# Fitting a minibinder to an arginine-rich site on a DUF402 protein

How does a small protein grip a surface where arginines and histidines lie beside hydrophobic side chains? Arginine offers both a positive charge and a long carbon stalk, so charge, hydrogen bonding and shape all need attention. The target here is a DUF402 domain-containing protein from Actinomycetes, and the binder has 69 residues.

Target sequence: MAVTASGVFRRTAVERADQRVSWERGDQAFFSSGACHVLAWTCRDFYPEQEIALAALYLGDFEHPLHVYARWGTWAFDASGWNPEAELLQVNSDFEGRPVREVETITSDLREFCEKHVHRQPHQYWADPTERARAYVGRYDPPWL

Starting binder sequence: MLSKEKREKAAKIIRKYVGDDPILAEAADKLEKGEMTDEEFEALFLQLADGDEPEMHQAAVEIKEVLDQ

Computed backbone of the complex, before any changes:
Amino acid sequence: MAVTASGVFRRTAVERADQRVSWERGDQAFFSSGACHVLAWTCRDFYPEQEIALAALYLGDFEHPLHVYARWGTWAFDASGWNPEAELLQVNSDFEGRPVREVETITSDLREFCEKHVHRQPHQYWADPTERARAYVGRYDPPWL
Amino acid sequence: MLSKEKREKAAKIIRKYVGDDPILAEAADKLEKGEMTDEEFEALFLQLADGDEPEMHQAAVEIKEVLDQ
């Protein structure tokens, strides 16, 4: 599956206002907008014997991560599957019309990250997204096979 | 029950980043006037924080800073 800019999956006003409607979006839309960090953490947990890092992408002047993804070598995993990290960076930069400012390796746990960056923790979704995220990770063959 | 000062600051932040959205502009007016319940404010905050538009999420980040003062 080719990398798809996150803006293709922006929520409507109804979806932003209603957690059930947001939850009922298709998986790629759900994990592209509002749950990318849950998917990234899940990917690392899915492959505990690999050296998977978690990365936060900062674009332009924004003081929060605009995207969170899992990284293995030069590969990145997000809602578009496994792609070269450079392509993920370029697609997000092009979509938002802002230059990449920084890619930060995340060292905090999920709770700390969510609290710091005002992201939803798993219990704040309509339903626990963990099993949905695990199923989604398992749909893609990893680059190391 | 946000203080008047915090309501005014939060409303200013919403208008700065997402004031072009008439629904969010009305929400900012209600917030500033103290006409928003705690439940309505929490829903507004989570809507901003869901953040698939960078400006909405930036507003949430700055509002969180106001709340923590």

All structures and binding effects here are computed, and only experiments could confirm them. Every substitution is in the binder, and each mutant is made from and compared with the working design, the best one so far.

## 1. Positions 46 and 52

What happens with lysine in place of Leu46 and histidine in place of Asp52? Leu46, in helix 3, grazes target Arg120, while the loop residue Asp52 hydrogen-bonds to target Arg10 and Arg11 and forms a salt bridge with the latter.

The mutant is predicted to bind more weakly, and its position on the target is uncertain. Adding a positive charge and removing a negative one may both be costly near arginines.

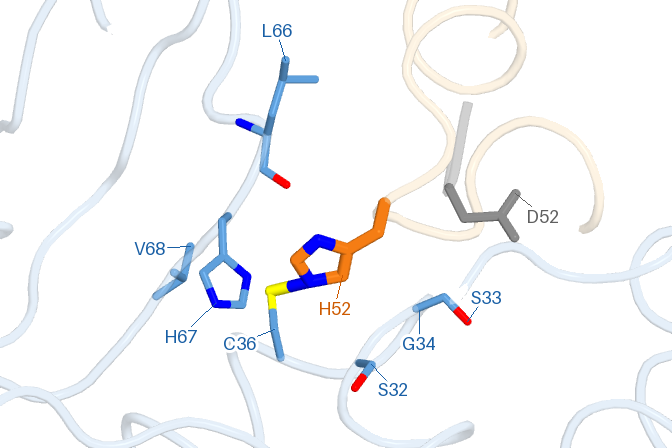
Histidine in place of Asp52 near target Ser32, Ser33 and Cys36, with the old side chain gray, the new one orange and target residues blue. Here and below, any dashes link polar atoms that lie close in one sampled model; the text counts only contacts that most of the models share.

## 2. Positions 54 and 60

How does helix 4 respond to arginine in place of Pro54 and glutamine in place of Ala60? Pro54 rests against target Phe62, Leu66 and Glu96, and Ala60 just reaches target Val118.

Predicted binding is weaker, with no reliable bound structure. Both new side chains bring polar groups toward hydrophobic surface, and either could be responsible.

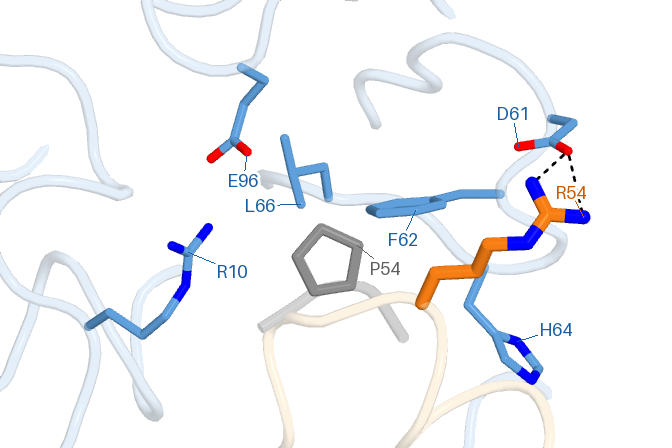
Arginine in place of Pro54, with target Phe62, Leu66 and Glu96.

## 3. Positions 46 and 54

What about glutamate in place of Leu46, beside target Arg120, with phenylalanine in place of Pro54, against target Phe62 and Leu66?

This pair is also predicted to bind more weakly, and no clear binding mode emerges. Acid beside arginine and ring beside ring look complementary, but their separate effects cannot be read here.

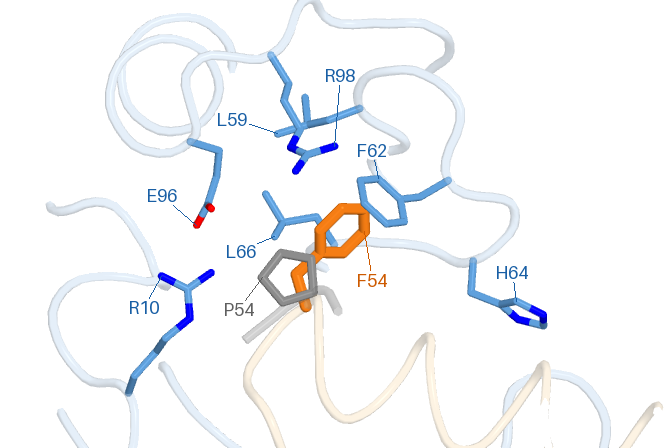
Phenylalanine in place of Pro54, with target Phe62, His64 and Leu66.

## 4. Position 61

What does alanine in place of Val61 do? This helix 4 valine lies against target His64 and Val118.

The mutant is predicted to bind more weakly and cannot be placed with confidence. A lone methyl group probably leaves a gap that valine's branches fill.

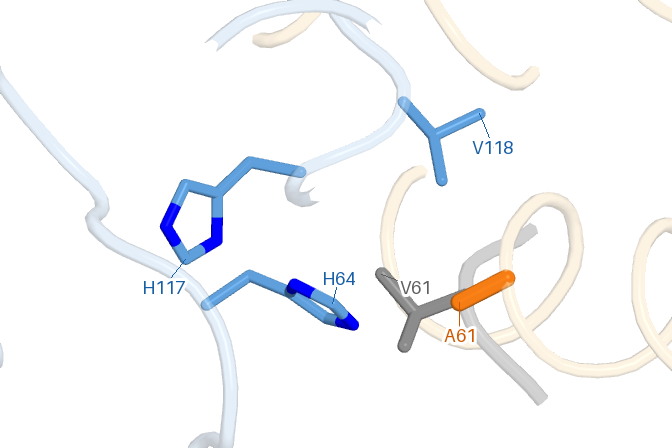
Alanine in place of Val61, with target His64, His117 and Val118.

## 5. Position 49

What follows from methionine in place of Ala49, a loop residue that only brushes target Val118?

The mutant is predicted to bind much more tightly and becomes the working design. Met49 lies against target Val118 and Arg120, and its flexible, nonpolar chain likely covers surface that alanine cannot reach. Binder Leu46 also settles against Arg120, and binder Asp21 gains a salt bridge to target Arg16, although binder Phe45 loses touch with Val118.

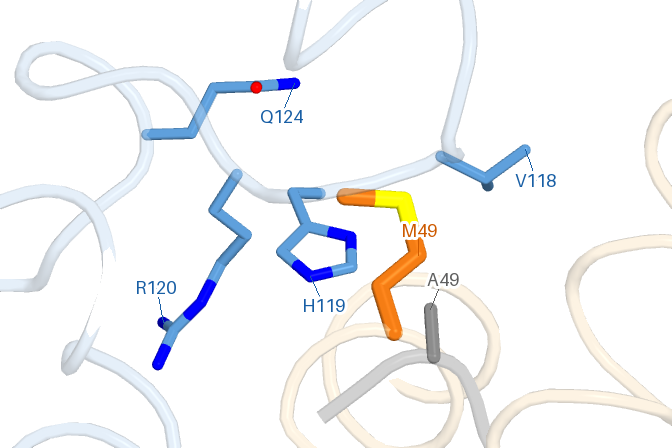
Methionine in place of Ala49, with target Val118, His119 and Arg120.

## 6. Position 23

How does phenylalanine in place of Ile23 fare? The isoleucine, in helix 2, makes glancing contact with target Ala13.

Predicted binding is about the same, so the working design stands. The ring sits more fully against Ala13, and binder Asp52 gains a hydrogen bond to target Ser33, but these additions apparently count for little.

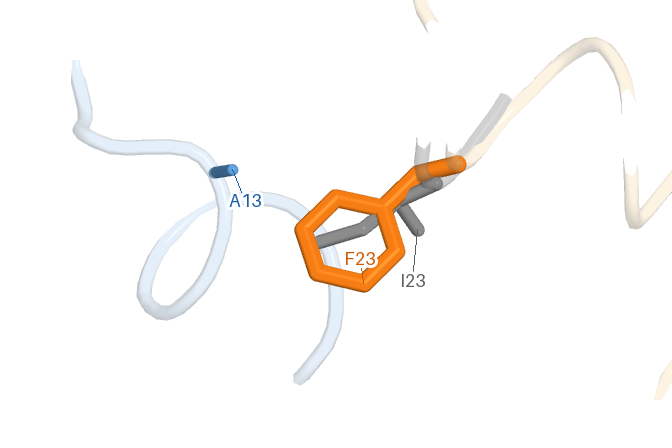
Phenylalanine in place of Ile23, with target Ala13.

## 7. Positions 49 and 52

What results from tryptophan in place of both Met49 and Asp52? Met49 covers target Val118 and Arg120, while Asp52 now touches target Arg10 and Ser33 and hydrogen-bonds to the backbone of target Arg11.

The mutant is predicted to bind much more weakly, without a dependable bound arrangement. Two bulky rings may crowd the loop, and the loss of the acid may add to the cost.

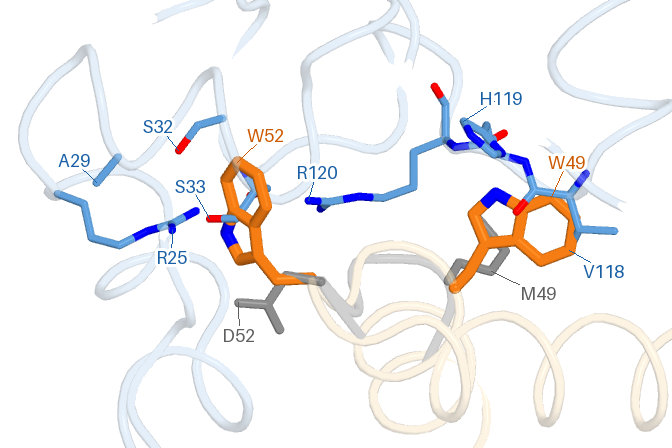
Tryptophan in place of Met49 and Asp52, overlaid on the earlier design's pose, with target Ser33, Val118 and Arg120.

## 8. Position 54

What is the effect of tyrosine in place of Pro54, which sits against target Phe62 and Leu66?

Predicted binding hardly changes, and proline stays. Tyr54 touches Phe62 but not Leu66, and binder Asp52 loses hydrogen bonds to target Arg10 and Arg11. A large ring thus seems tolerable here, hinting that Glu46 is the liability in mutant 3.

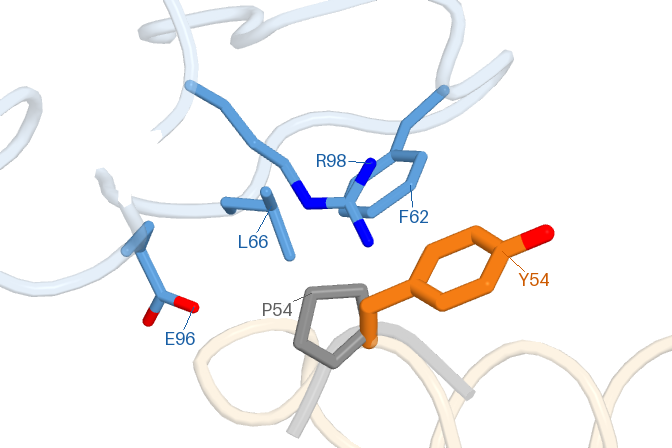
Tyrosine in place of Pro54, with target Phe62, Leu66 and Glu96.

## 9. Position 64

How does valine in place of Lys64 compare? This helix 4 lysine leans on target Val118.

The two are predicted to bind about equally well, and lysine is retained. Valine makes the same contact, suggesting that it depends on carbon atoms more than charge.

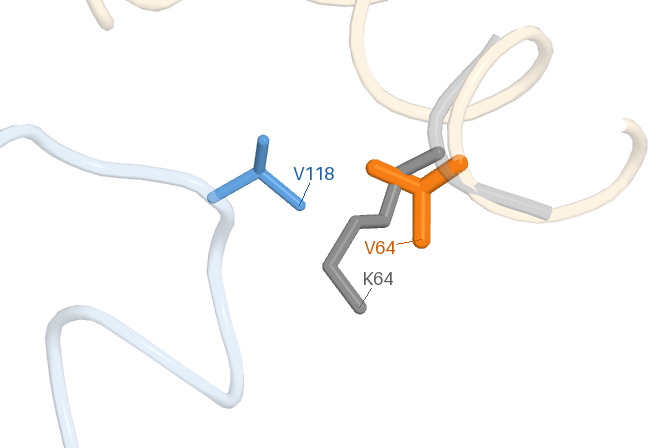
Valine in place of Lys64, with target Val118.

## 10. Positions 21 and 49

What comes of tyrosine in place of Asp21 and phenylalanine in place of Met49? The loop aspartate pairs with target Arg16, and the methionine spans target Val118 and Arg120.

Much weaker binding is predicted, and the complex is poorly defined. Tyrosine cannot form the salt bridge, and a rigid ring may fit less well than methionine; either could explain the loss.

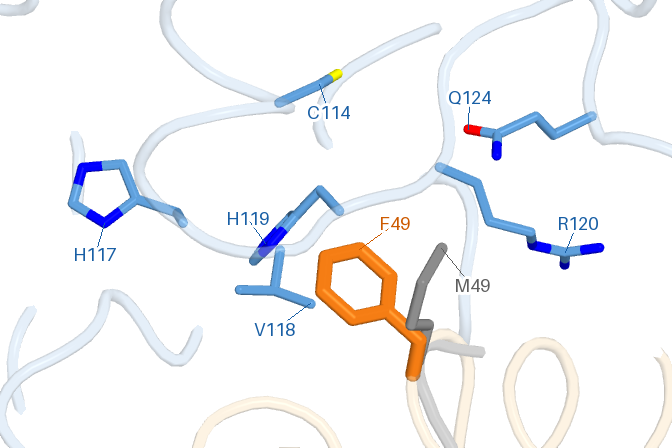
Phenylalanine in place of Met49, overlaid on the earlier design's pose, with target Val118, His119 and Arg120.

## 11. Positions 23 and 52

What happens when phenylalanine in place of Ile23 accompanies glutamate in place of Asp52? Ile23 skims target Ala13, and Asp52 contacts target Arg10, Arg11 and Ser33.

This mutant is predicted to bind more tightly, and both substitutions enter the working design. Phe23 covers target Ala13, Val14 and Ala17. Glu52 lies along target Ser32, Ser33 and Cys36 and hydrogen-bonds to the backbone of target Gly34. Binder Asp50 gains hydrogen bonds to Ser33 and Gly34 while losing its salt bridge to target Arg120.

Since Phe23 alone makes little difference, glutamate's longer reach probably matters, either by itself or together with the ring.

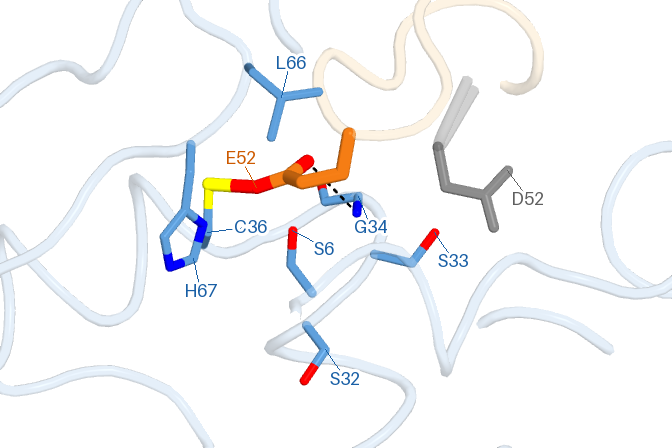
Glutamate in place of Asp52, with target Ser32, Ser33, Gly34 and Cys36.

## 12. Position 21

What does glutamine in place of Asp21, the salt-bridge partner of target Arg16, do?

The mutant is predicted to bind more weakly. Gln21 finds no lasting partner, and binder Gln47 loses its hydrogen bonds to target Arg11, despite new contacts by binder Asp50. A neutral amide seems a poor stand-in for the negative charge.

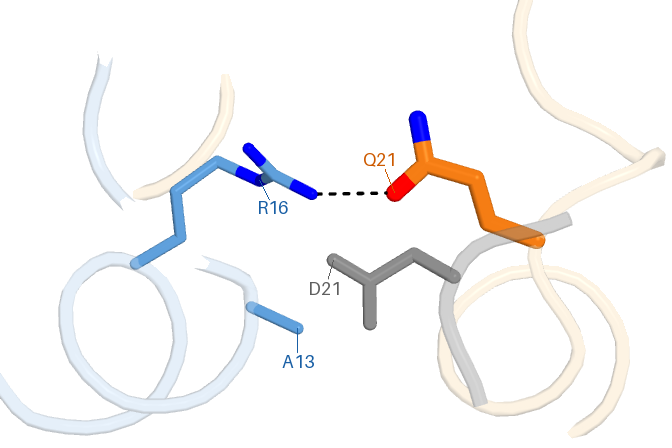
Glutamine in place of Asp21, with target Ala13 and Arg16.

## 13. Position 24

What about tyrosine in place of Leu24, a helix 2 residue in light contact with target Arg16?

Predicted binding is far weaker, with no trustworthy placement. So slight an original contact does not explain this, though the ring might crowd Arg16 or disturb the binder's own packing.

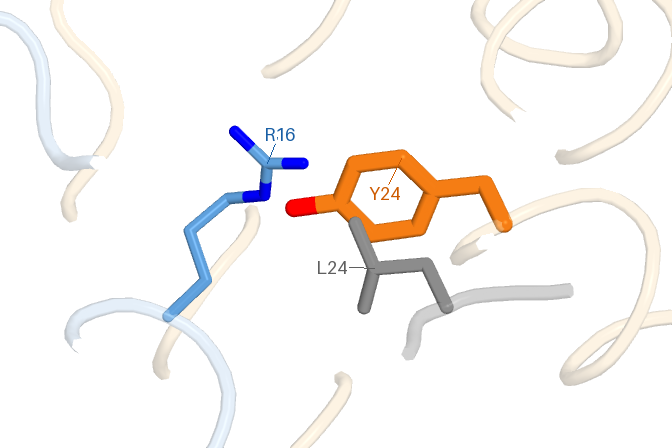
Tyrosine in place of Leu24, with target Arg16.

## 14. Position 46

How does lysine in place of Leu46 fare alone? Leucine now lies against target Arg120 and Gln124, and its backbone hydrogen-bonds to Arg120.

The mutant is predicted to bind much more weakly and has no well-defined position. It probably loses a snug hydrophobic fit while putting like charges together. The same substitution may account for some of the loss in mutant 1.

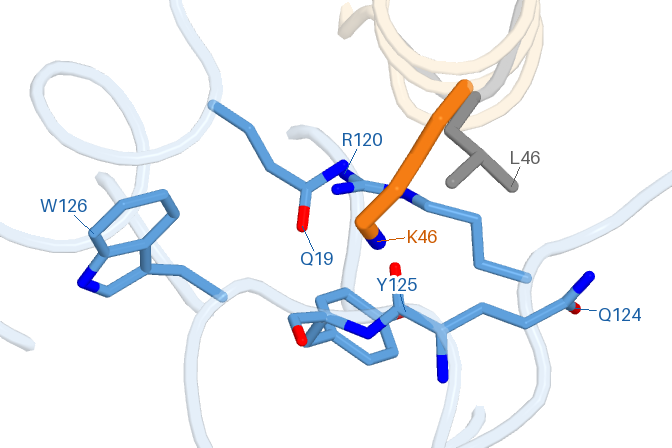
Lysine in place of Leu46, overlaid on the earlier design's pose, with target Gln19, Arg120 and Gln124.

## 15. Position 61

What follows from tyrosine in place of Val61, which nestles against target His64 and Val118?

Binding is predicted to be much weaker. Tyr61 keeps those contacts and adds target Glu63 and His117, and new salt bridges appear elsewhere. However, binder Phe23 leaves target Ala17, and binder Leu46 and Gln47 lose hydrogen bonds. The ring may pry the interface out of alignment. Taken with the alanine result, this suggests a valine-sized space.

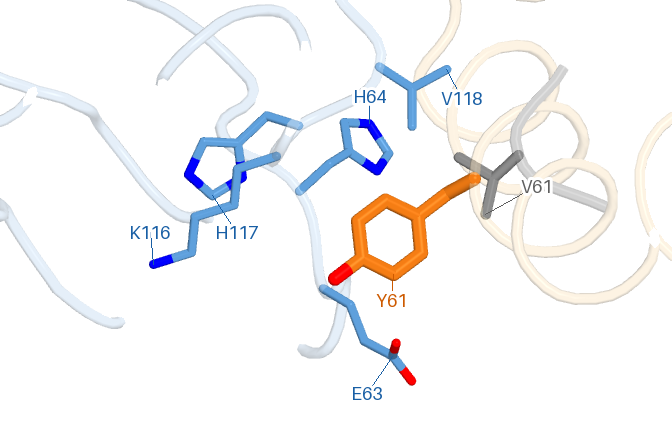
Tyrosine in place of Val61, with target Glu63, His64, His117 and Val118.

## 16. Positions 23 and 46

What results from asparagine in place of Phe23 and glutamine in place of Leu46? Phe23 covers target Ala13, Val14 and Ala17, while Leu46 meets target Arg120 and Gln124.

The mutant is predicted to bind much more weakly. The binder shifts, Asn23 makes no persistent contact, and Gln46 only skims Arg120. Binder Asp21 also loses its salt bridge. Polar amides likely replace these hydrophobic contacts poorly, though each one's share is unknown.

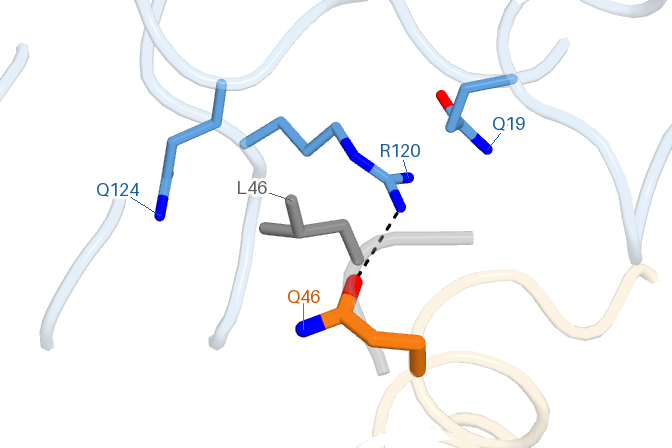
Glutamine in place of Leu46, with target Gln19, Arg120 and Gln124.

## 17. Positions 47 and 49

What is the effect of leucine in place of Gln47 and phenylalanine in place of Met49? Gln47, in helix 3, hydrogen-bonds to target Arg11 and touches target Arg16 and Gln19. Met49 lies along target Val118, His119 and Arg120.

Predicted binding is again far weaker, and the bound structure is uncertain. Leucine's side chain cannot hydrogen-bond. A ring at 49 is also suspect, although it never appears as a lone substitution.

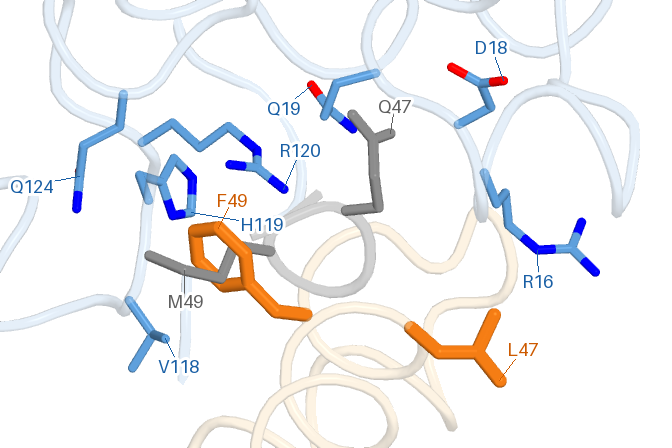
Leucine in place of Gln47 and phenylalanine in place of Met49, with target Arg16, Gln19, Val118 and Arg120.

## 18. Positions 54 and 56

How does helix 4 take valine in place of Pro54 and isoleucine in place of Met56? Pro54 touches target Phe62 and Leu66, and Met56 touches target Arg16.

The mutant is predicted to bind more tightly, and both substitutions are kept. The new residues have the same partners as the old, while binder Met49 gains a backbone hydrogen bond to target Arg120 and loses contact with target His119. Branched side chains may fit more snugly, but the contacts neither explain the gain clearly nor show which substitution supplies it.

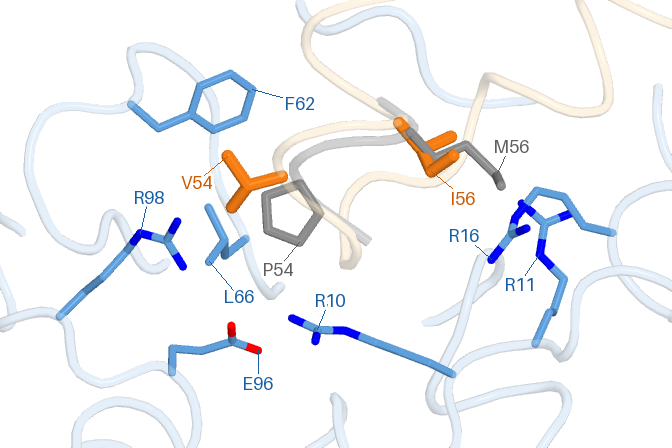
Valine in place of Pro54 and isoleucine in place of Met56, with target Arg16, Phe62 and Leu66.

## What this target wants from a binder

Mutant 18 is the best design overall, carrying Phe23, Met49, Glu52, Val54 and Ile56. It has a confidently modelled interface and is predicted to bind much more tightly than the starting design.

Final binder sequence: MLSKEKREKAAKIIRKYVGDDPFLAEAADKLEKGEMTDEEFEALFLQLMDGEEVEIHQAAVEIKEVLDQ

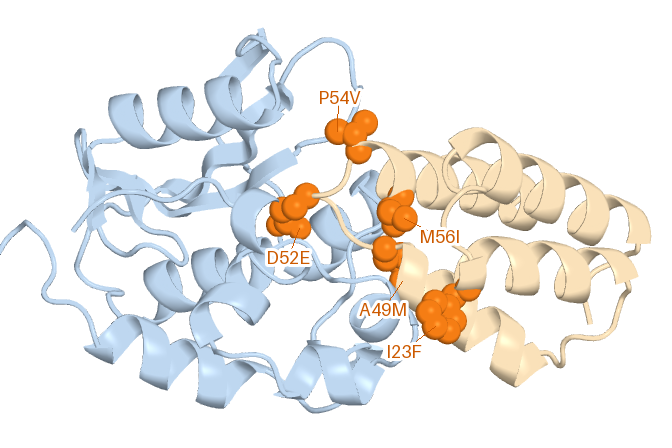
The final complex, with the target pale blue, the binder pale orange and side chains that differ from the start as orange spheres.

The predictions favor well-sized nonpolar side chains around target Val118 and Arg120: leucine at binder position 46, flexible methionine at 49 and compact valine at 61. Position 64 accepts lysine or valine. The favored design also sets Phe23 against the target helix bearing Ala13, Val54 against target Phe62 and Leu66, and Ile56 against target Arg16.

Among polar contacts, the predictions favor an acid at binder position 21 for target Arg16 and glutamate at 52 for the target loop around Gly34. Binder Gln47 and Asp50 engage target Arg11, and binder His57 hydrogen-bonds to the backbone of target His117, though none of these is varied alone.

The predictions argue against lysine at binder position 46, a neutral residue at 21, tyrosine at 24, and either alanine or tyrosine at 61. On weaker evidence from paired substitutions, they also discourage other polar residues at 46 and aromatic rings at 49 or 52.